Our target is a LexA repressor DNA-binding domain-containing protein from Candidatus Saccharibacteria. The site we will look at is mostly helical and mixes hydrophobic side chains with acidic ones.

Here is the target sequence: MANNLTKKQVELLNFIEVFIEESGYSPTYREIARGMGYRSVATVSKHIDNLILMGKLSKSENGEARSISIRKQGSELTGDEKAVHDFLVKKRDFYAENNQIENAQKIDDAILTLWY

Our binder is an antibody Fv, which starts as: VH: EVQLLESGGGLVQPGGSLRLSCAASGFTFENYAISWVRQAPGKGLEWVSSINSEEGNTYYADSVKGRFTISRDNSKNTLYLQMNSLRAEDTAVYYCARIYMVYDPVEDYEDVWGQGTTVTVSS VL: QAVLTQPASLSASPGASASLTCTLRSGYSVSKYYLYWYQQKPGSPPQYLLRYFYNSSKQQGSGVPSRFSGSKDASANAGILLISGLQSEDEADYYCMITKKYRLVFGGGTKLTVL

The two are predicted to dock like this:
């Protein structure tokens, strides 16, 4: 599903990856807004939440600063495990697209529990 | 007004030593990474060394590693470059530059360059 | 092999546009780097022009006219400095730069002549 990312989502992932590689720690939402040229952290929060729901990012549940990380899920999965993983990702994305955020989050929690 | 002012350049023989200084003003010096960049006569810009804002970690171009030492004194708002074992190819104008890094906790996003100080290594 | 490659010279007429390229070596993706641009006139230090990451993340130096703009061409793996409405005072050397951690990597520079 690499082709489902928008241009802005790819750009944001690239920024976060570069920031972590160069600094050795994750950016805060304010740092992301500054580096990406967004007007507010609310814009950052929306994009980060969407990328978390798409399985591209994770962050701590307690809202700790600098807890964003890039997820490299599924790269070594094979057979039935990959099929189940890919199905769950599709279902999560469906719920997110239909504004069923609680259901999307429940599925993401299951993915995290099973493989992370 | 944000300013960087280099000093300490001069004429020196090969194998000699020289210490450059860069006086900073108009900004919170300790929050910024600062770099030395040089330009040989008629040539382009070449990075020499950087020192980061907090822990004072240092970075060197391969051409100067082991011979040059960058340092900073945040209480005096001053950057230094100790140059040892100088060679003819070190002949250049040396600039002090403040380059914005996205991971530095700073409010001013604009890069600033000093006027430069000339180092000539000649036998 | 140079990390950043700039053409040595470029000429353009007053009022026209100049497109200055900064090409990254294989192994470096232009999409992952902030591109910095500097102008240098004879006898003077470099002057900061602008920095470009993506359209949402760009910054113009204070006093730098809006006719200077940055962009990227991903298919060419290159950064681009566009100068439109060329004026005689735009005749200068132009350098691109990227950072990797606190290391700076400069291009060789382009001498722009305004005829």
């Amino acid at each position: 599903m690499a082709n489902n990312l928008t241009k802005k989502q790819v750009e944001l992932l690239n920024f976060i990856e570069v920031f972590i590689e160069e600094s050795g720690y994750s950016p805060t939402y304010r740092e992301i807004a500054r580096g990406m040229g967004y007007r507010s952290v609310a814009t950052v929060s929306k994009h980060i939440d969407n990328l978390i729901l798409m399985g591209k990012l994770s962050k701590s549940e307690n809202g700790e600063a600098r807890s964003i990380s890039i997820r490299k899920q599924g790269s070594e999965l094979t057979g039935d495990e990959k099929a189940v993983h890919d199905f769950l990702v599709k279902k999560r994305d469906f719920y997110a697209e239909n504004n069923q955020i609680e259901n999307a989050q429940k599925i993401d929690d299951a993915i995290l529990t099973l493989w992370y | 007004e944000v300013q960087l002012l280099e000093s300490g350049g001069g004429l020196v023989q090969p194998g000699g030593s020289l210490r450059l200084s860069c006086a900073a003003s108009g900004f919170t010096f300790e929050n910024y990474a600062i770099s030395w960049v040089r330009q040989a006569p008629g040539k382009g810009l070449e990075w020499v060394s950087s020192i980061n804002s907090e822990e004072g970690n240092t970075y060197y171009a391969d051409s100067v590693k082991g011979r040059f030492t960058i340092s900073r004194d945040n209480s005096k708002n001053t950057l230094y470059l100790q140059m040892n074992s100088l060679r003819a190819e070190d002949t250049a104008v040396y600039y002090c530059a403040r380059i914005y890094m996205v991971y530095d906790p700073v409010e001013d996003y604009e890069d600033v360059w000093g006027q430069g100080t000339t180092v000539t290594v000649s036998s | 092999q140079a990390v950043l490659t700039q053409p040595a010279s470029l000429s353009a007429s007053p009022g026209a546009s100049a497109s200055l390229t900064c090409t990254l070596r294989s192994g470096y993706s232009v999409s992952k780097y902030y591109l910095y641009w500097y102008q240098q006139k004879p006898g003077s230090p470099p002057q900061y022009l602008l920095r470009y990451f993506y359209n949402s993340s760009k910054q113009q130096g204070s006093g730098v006219p809006s006719r200077f703009s940055g962009s990227k061409d991903a298919s060419a793996n290159a950064g681009i400095l566009l100068i439109s409405g060329l004026q005689s005072e735009d005749e200068a050397d132009y350098y691109c730069m990227i950072t990797k951690k606190y290391r700076l990597v400069f291009g060789g520079g382009t001498k722009l002549t305004v005829l």

The site takes in a helical stretch from Glu11 to Ser23, Tyr25 in a loop, and Arg34 to Gly37, where a helix ends. Binder residues carry a VH or VL label, and unlabelled residues are the target's. Numbering runs sequentially along each chain.

All the structures and binding effects here come from prediction, and none has been measured. We compare each candidate with the parent, the best design so far. Our first parent has no reliable placement on the target.

## Candidate 1

We begin with VH Y100D/D104Q/P105E and VL S57V, and the predicted effect is negative. These edits strip an aromatic ring and a proline from CDR-H3 and redistribute its charge. Neither design can be placed with confidence, so contacts cannot explain the difference.

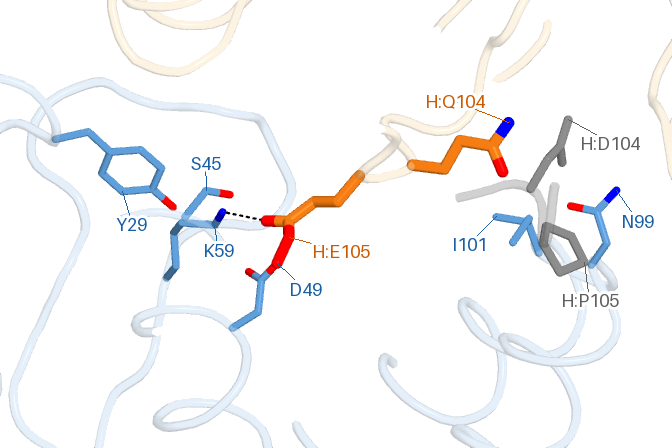
VH D104Q/P105E near target Tyr29, Ser45, Asp49 and Lys59, with the parent laid onto the candidate's pose, old side chains gray, new ones orange and target residues blue. In every panel, a dashed line is a polar contact in that particular model; the text follows the consensus of the predictions, so the two can differ.

## Candidate 2

Next come VH Y103F and VL Y34F/Y54T/Y102Q, which together are predicted to be strongly beneficial. A defined pose appears. VH Phe103 lies against Phe19, Glu22 and Ser23, VL Phe34 meets Phe15, and VL Thr54 rests on Glu11. VL Gln102 makes hydrogen bonds with Glu22 that involve the backbone of each.

Removing two tyrosine hydroxyls may suit the hydrophobic patch around Phe15 and Phe19, although we cannot credit any one edit. All four carry forward in the new parent.

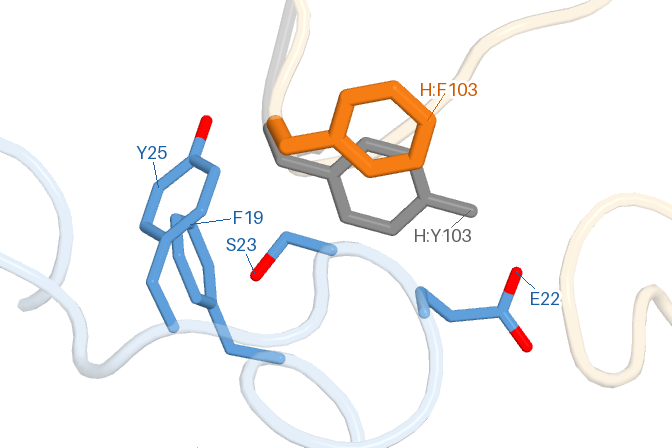
VH Y103F with target Phe19, Glu22, Ser23 and Tyr25, the earlier binder laid onto the candidate's pose.

## Candidate 3

VH V102Y, on its own, has a strongly negative predicted effect. In the parent, this CDR-H3 valine nestles against Phe15 and Phe19. With tyrosine, the binder has no dependable pose. Another ring might seem a natural partner for two phenylalanines, but there is probably too little room.

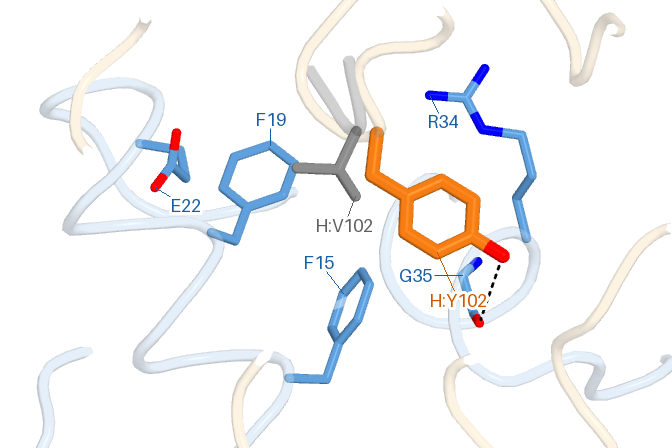
VH V102Y with target Phe15, Phe19, Glu22, Arg34 and Gly35.

## Candidate 4

The combination of VH F103Y/E107D and VL S26V/G27S is predicted to be deleterious. VH Tyr103 keeps the phenylalanine's partners, while the shorter VH Asp107 gives up a glancing contact with Arg34. In CDR-L1, VL Val26 newly reaches Ala96 and Ile101, and VL position 27 still has no lasting contact. The restored hydroxyl may be costly to bury, but the contacts show no clear cause.

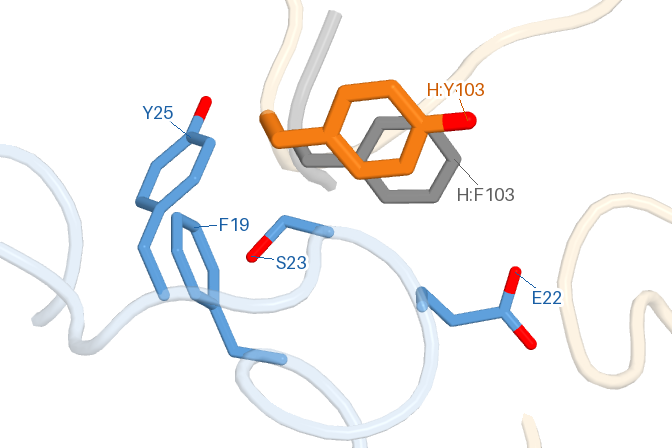
VH F103Y beside target Phe19, Glu22, Ser23 and Tyr25.

## Candidate 5

For VH F103H with VL G27R/Y28N/S29F, the predicted effect is negative. The smaller, more polar VH His103 holds Phe19 and Ser23 but loses Glu22. CDR-L1 finds another surface: VL Arg27 forms a salt bridge with Glu97, and VL Phe29 lies against Arg92, Ala96, Ala104 and Gln105.

Meanwhile, VL Lys32 leaves Glu17, VL Phe53 leaves Val18, and VL Lys100 loses its salt bridge to Glu21. The new contacts apparently do not repay these losses at the main site.

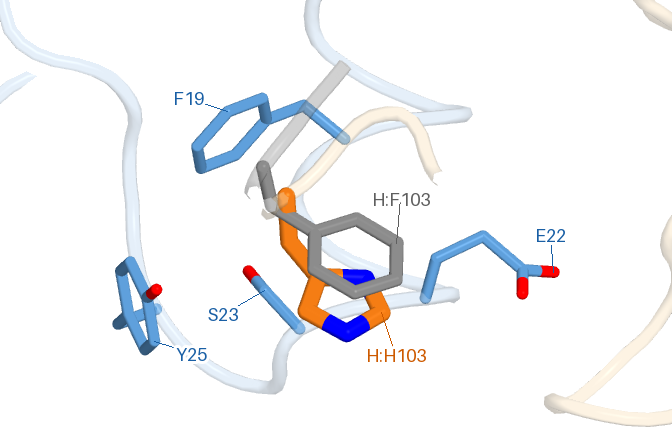
VH F103H beside target Phe19, Glu22, Ser23 and Tyr25.

## Candidate 6

Now take VH S53G/V102I/F103Y/V106G, which is predicted to be deleterious. VH Ile102 adds contact with Val18 and a backbone hydrogen bond to Arg34, and contacts at the other edited positions are unchanged. However, VL Phe53 loses Val18, and the backbone of VL Gln102 loses its bond to Glu22. The larger isoleucine may be displacing the light chain, though this candidate does not isolate it.

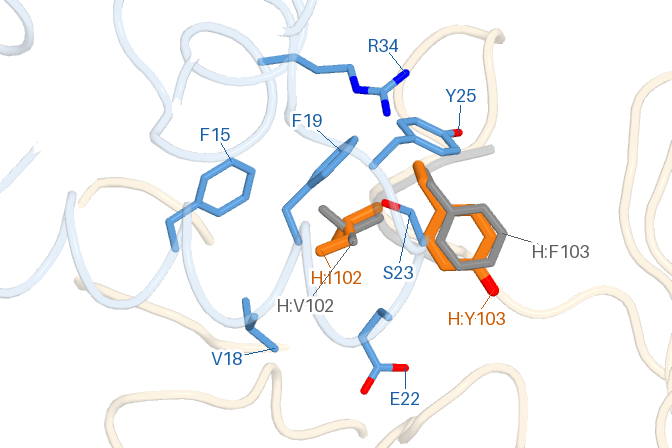
VH V102I/F103Y among target residues including Phe15, Val18, Phe19, Glu22 and Arg34.

## Candidate 7

The single edit VL S57Y is predicted to be strongly deleterious. The parent's CDR-L2 serine hydrogen-bonds to the backbone of Gly35 and sits against Met36. After the edit, the binder's placement becomes uncertain. Tyrosine also has a hydroxyl, but carries it on a bulky ring that probably cannot fit so near the target's backbone.

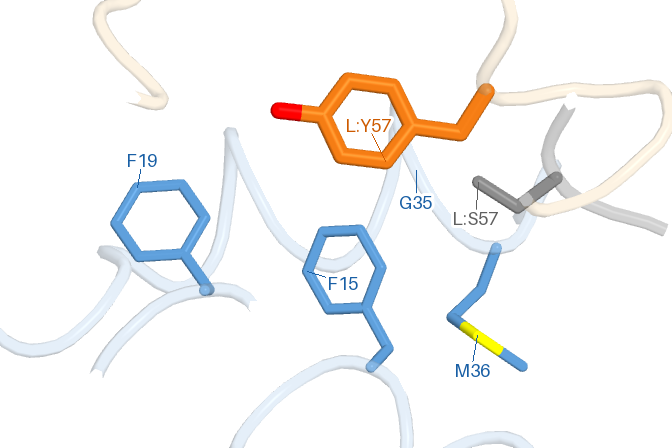
VL S57Y with target Phe15, Phe19, Gly35 and Met36.

## Candidate 8

With VL S31N/F53I, we get a large negative predicted effect. In the parent, VL Ser31 only grazes Asn14, whereas VL Phe53 spans Asn14, Phe15 and Val18. The candidate has no trustworthy pose. Losing that broad ring is a plausible cause, but we cannot separate the two edits.

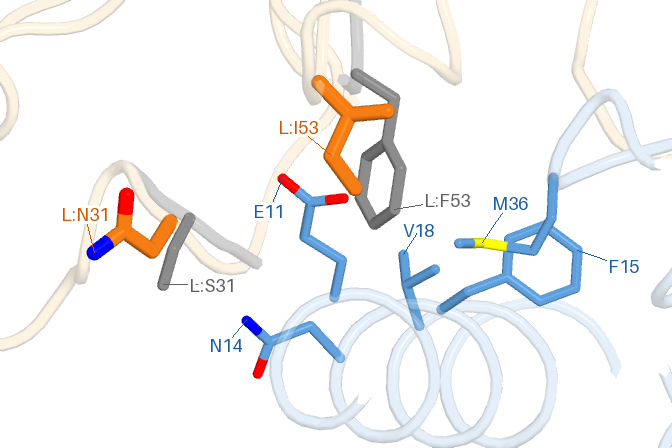
VL S31N/F53I laid onto the parent's pose, with target Glu11, Asn14, Phe15, Val18 and Met36.

## Candidate 9

Pairing VH V102M with VL K100Y is predicted to be strongly deleterious, and no convincing pose remains. A long methionine replaces the compact valine against Phe15 and Phe19. In CDR-L3, tyrosine removes the positive charge that pairs with Glu21. Either change could be responsible.

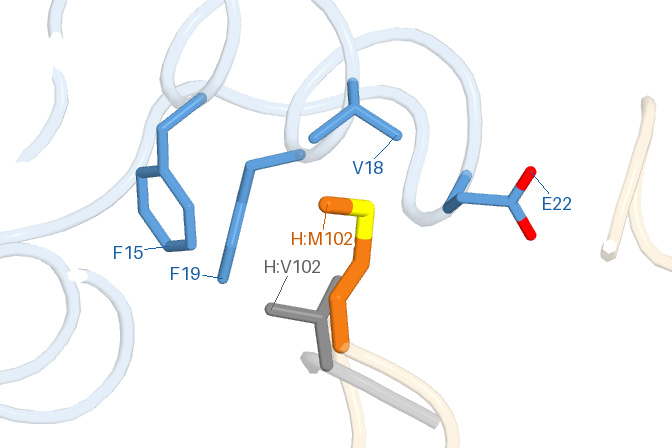
VH V102M laid onto the parent's pose, with target Phe15, Val18, Phe19 and Glu22.

## Candidate 10

Here is VH V102I by itself, and its predicted effect is negative. Isoleucine keeps Phe15 and Phe19 and adds Val18. Just as in candidate 6, VL Phe53 loses Val18 and the VL Gln102 backbone loses its bond to Glu22. One extra carbon is enough to bring about those losses in the model, which suggests a tight fit shared between the two chains.

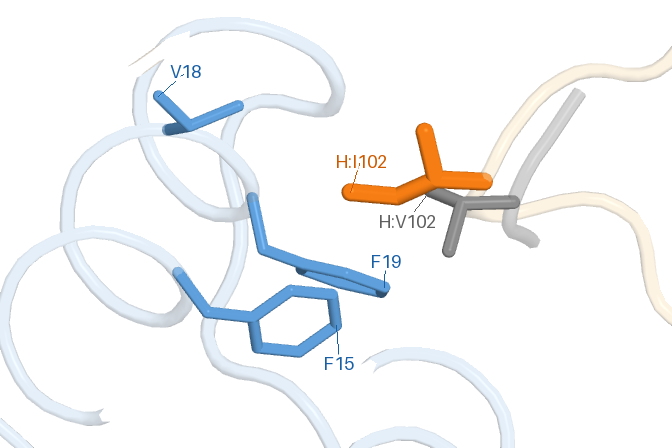
VH V102I with target Phe15, Val18 and Phe19, the parent laid onto the candidate's pose.

## Candidate 11

In CDR-L3, VL T99S is predicted to be beneficial. Threonine only brushes Glu22, whereas serine forms a hydrogen bond with it. Dropping the methyl group may free the hydroxyl to turn toward the glutamate. The neighbouring VL Lys100 gives up its backbone bond to Glu22, but the trade appears worthwhile, and this candidate becomes the parent.

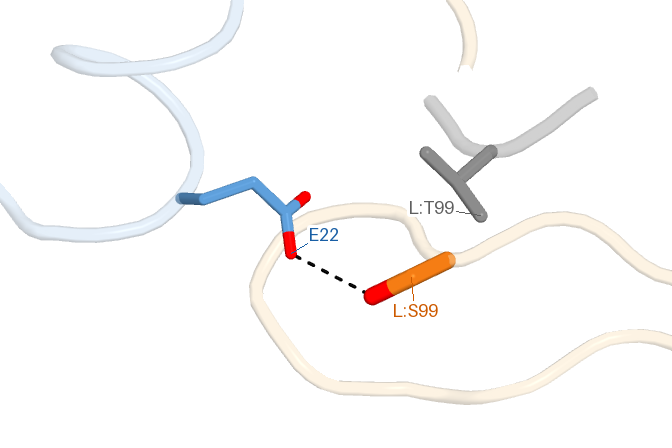
VL T99S beside target Glu22.

## Candidate 12

VH I34M together with VL S31G has a positive predicted effect. VH position 34, in CDR-H1, makes no lasting target contact before or after. VL Gly31 turns the serine's faint touch on Asn14 into a backbone hydrogen bond, perhaps because glycine lets the loop bend closer. An indirect contribution from the methionine remains possible. Both edits pass into the new parent.

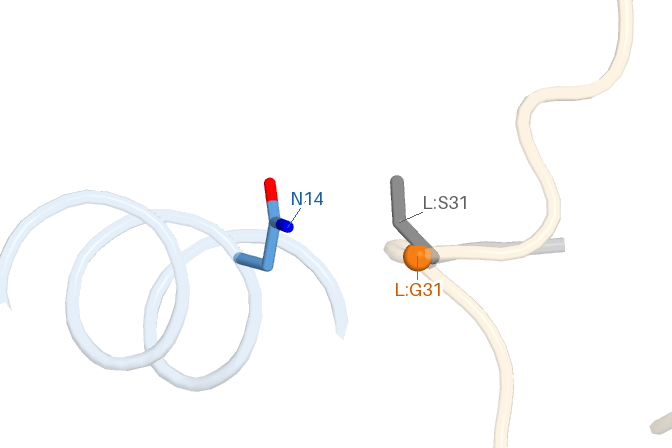
VL S31G beside target Asn14.

## Candidate 13

Combine VH V102I with VL Q102H, and the predicted effect is strongly negative. This time VH Ile102 gains Val18 but loses Phe15. VL His102 retains the glutamine's hydrogen bonds with Glu22 and adds packing there. Losing Phe15 may matter, though the histidine could carry a cost that the contacts do not show.

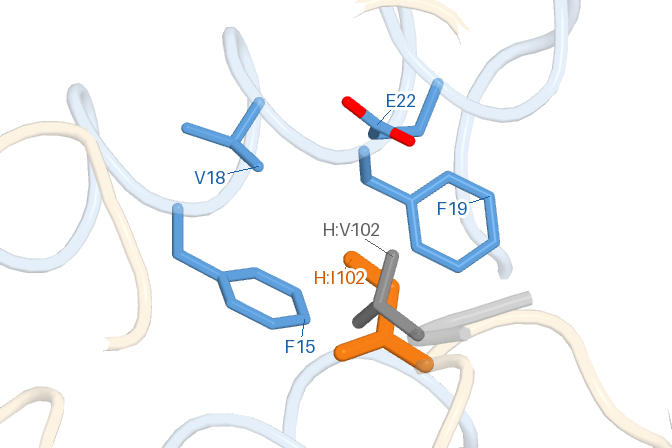
VH V102I with target Phe15, Val18, Phe19 and Glu22.

## Candidate 14

VL G31A/F53V is predicted to be strongly deleterious, and the binder can no longer be placed reliably. Alanine may restrict the backbone that bonds to Asn14, and valine offers far less surface to Asn14, Phe15 and Val18. Both replacements of VL Phe53 so far fare badly, but each comes with an edit at VL position 31.

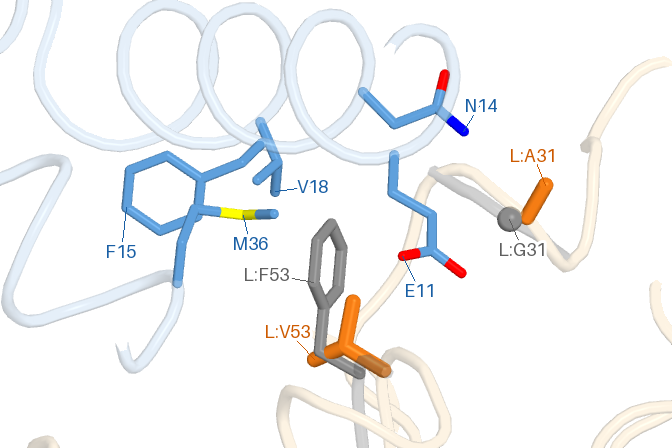
VL G31A/F53V laid onto the parent's pose, with target Glu11, Asn14, Phe15, Val18 and Met36.

## Candidate 15

For VH V102P/V106G with VL G31N/S57A, the predicted effect is large and negative. VH Pro102 makes a backbone bond to Arg34 but abandons Phe15 and Phe19. VL Asn31 merely skims Asn14, and VL Ala57, lacking a hydroxyl, keeps Met36 but loses the bond to Gly35. VH position 106 stays marginal. VH Tyr100 gains a hydrogen bond to Arg34, apparently too little to offset such widespread losses.

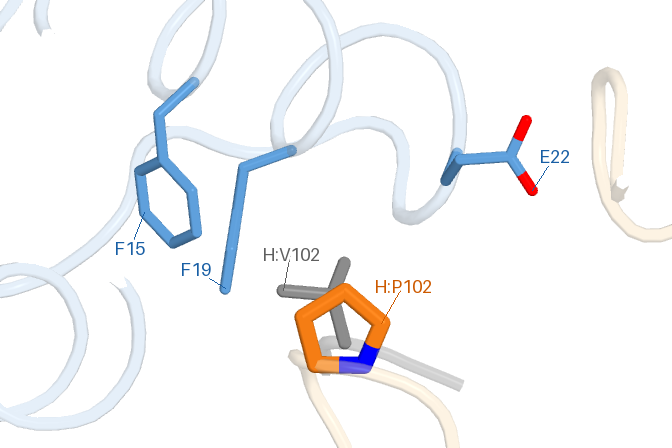
VH V102P with target Phe15, Phe19 and Glu22.

## Candidate 16

The edit VL S99K is predicted to be strongly deleterious. A lysine beside a glutamate sounds attractive, yet the model shows only packing against Glu22, with no salt bridge. The serine's hydrogen bond disappears, as does the bond from the VL Gln102 backbone to Glu22. Since serine also outperforms threonine here, this position seems to need a very small hydrogen-bond donor.

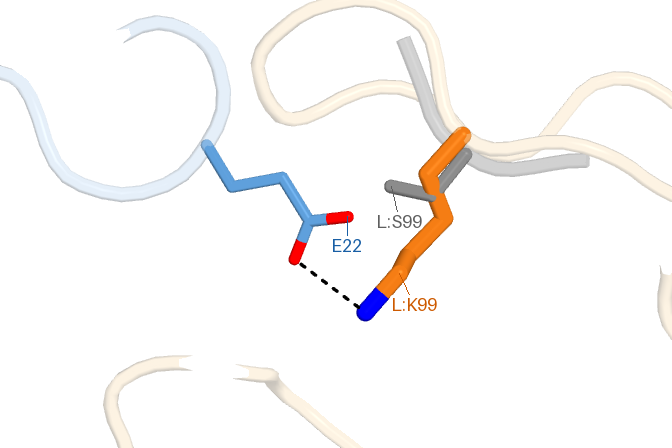
VL S99K beside target Glu22.

## What this target wants

The best design overall is candidate 12, which carries VH I34M/Y103F and VL S31G/Y34F/Y54T/T99S/Y102Q. Against the start, the predicted effect is strongly positive, though the interface is modelled with only moderate confidence.

Its sequence is: VH: EVQLLESGGGLVQPGGSLRLSCAASGFTFENYAMSWVRQAPGKGLEWVSSINSEEGNTYYADSVKGRFTISRDNSKNTLYLQMNSLRAEDTAVYYCARIYMVFDPVEDYEDVWGQGTTVTVSS VL: QAVLTQPASLSASPGASASLTCTLRSGYSVGKYFLYWYQQKPGSPPQYLLRYFTNSSKQQGSGVPSRFSGSKDASANAGILLISGLQSEDEADYYCMISKKQRLVFGGGTKLTVL

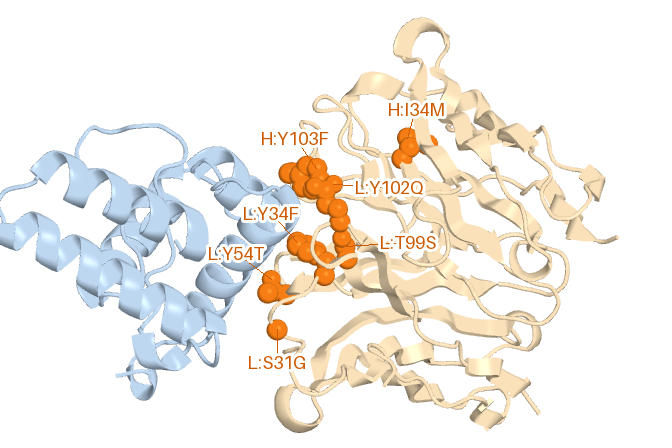
The whole final complex, with the target pale blue, the binder pale orange and the side chains that differ from the start as orange spheres.

The predictions favor a closely fitted hydrophobic cover over Phe15, Val18 and Phe19, made by VH Val102, VH Phe103, VL Phe34 and VL Phe53. The evidence is clearest at VH position 102, where the compact valine beats both isoleucine and tyrosine in single edits.

Along the acidic edge, they favor hydrogen bonds to Glu22 from VL Ser99 and VL Gln102, and salt bridges from VL Lys32 to Glu17 and from VL Lys100 to Glu21. Small residues suit the other close approaches, with VL Gly31 at Asn14 and VL Ser57 at the backbone of Gly35.

They argue against added bulk at VH position 102 and VL positions 57 and 99 and, less directly, against removing the ring of VL Phe53. They also disfavor gaining contacts at the expense of this core, so when an edit reaches something new, check what its neighbours lose.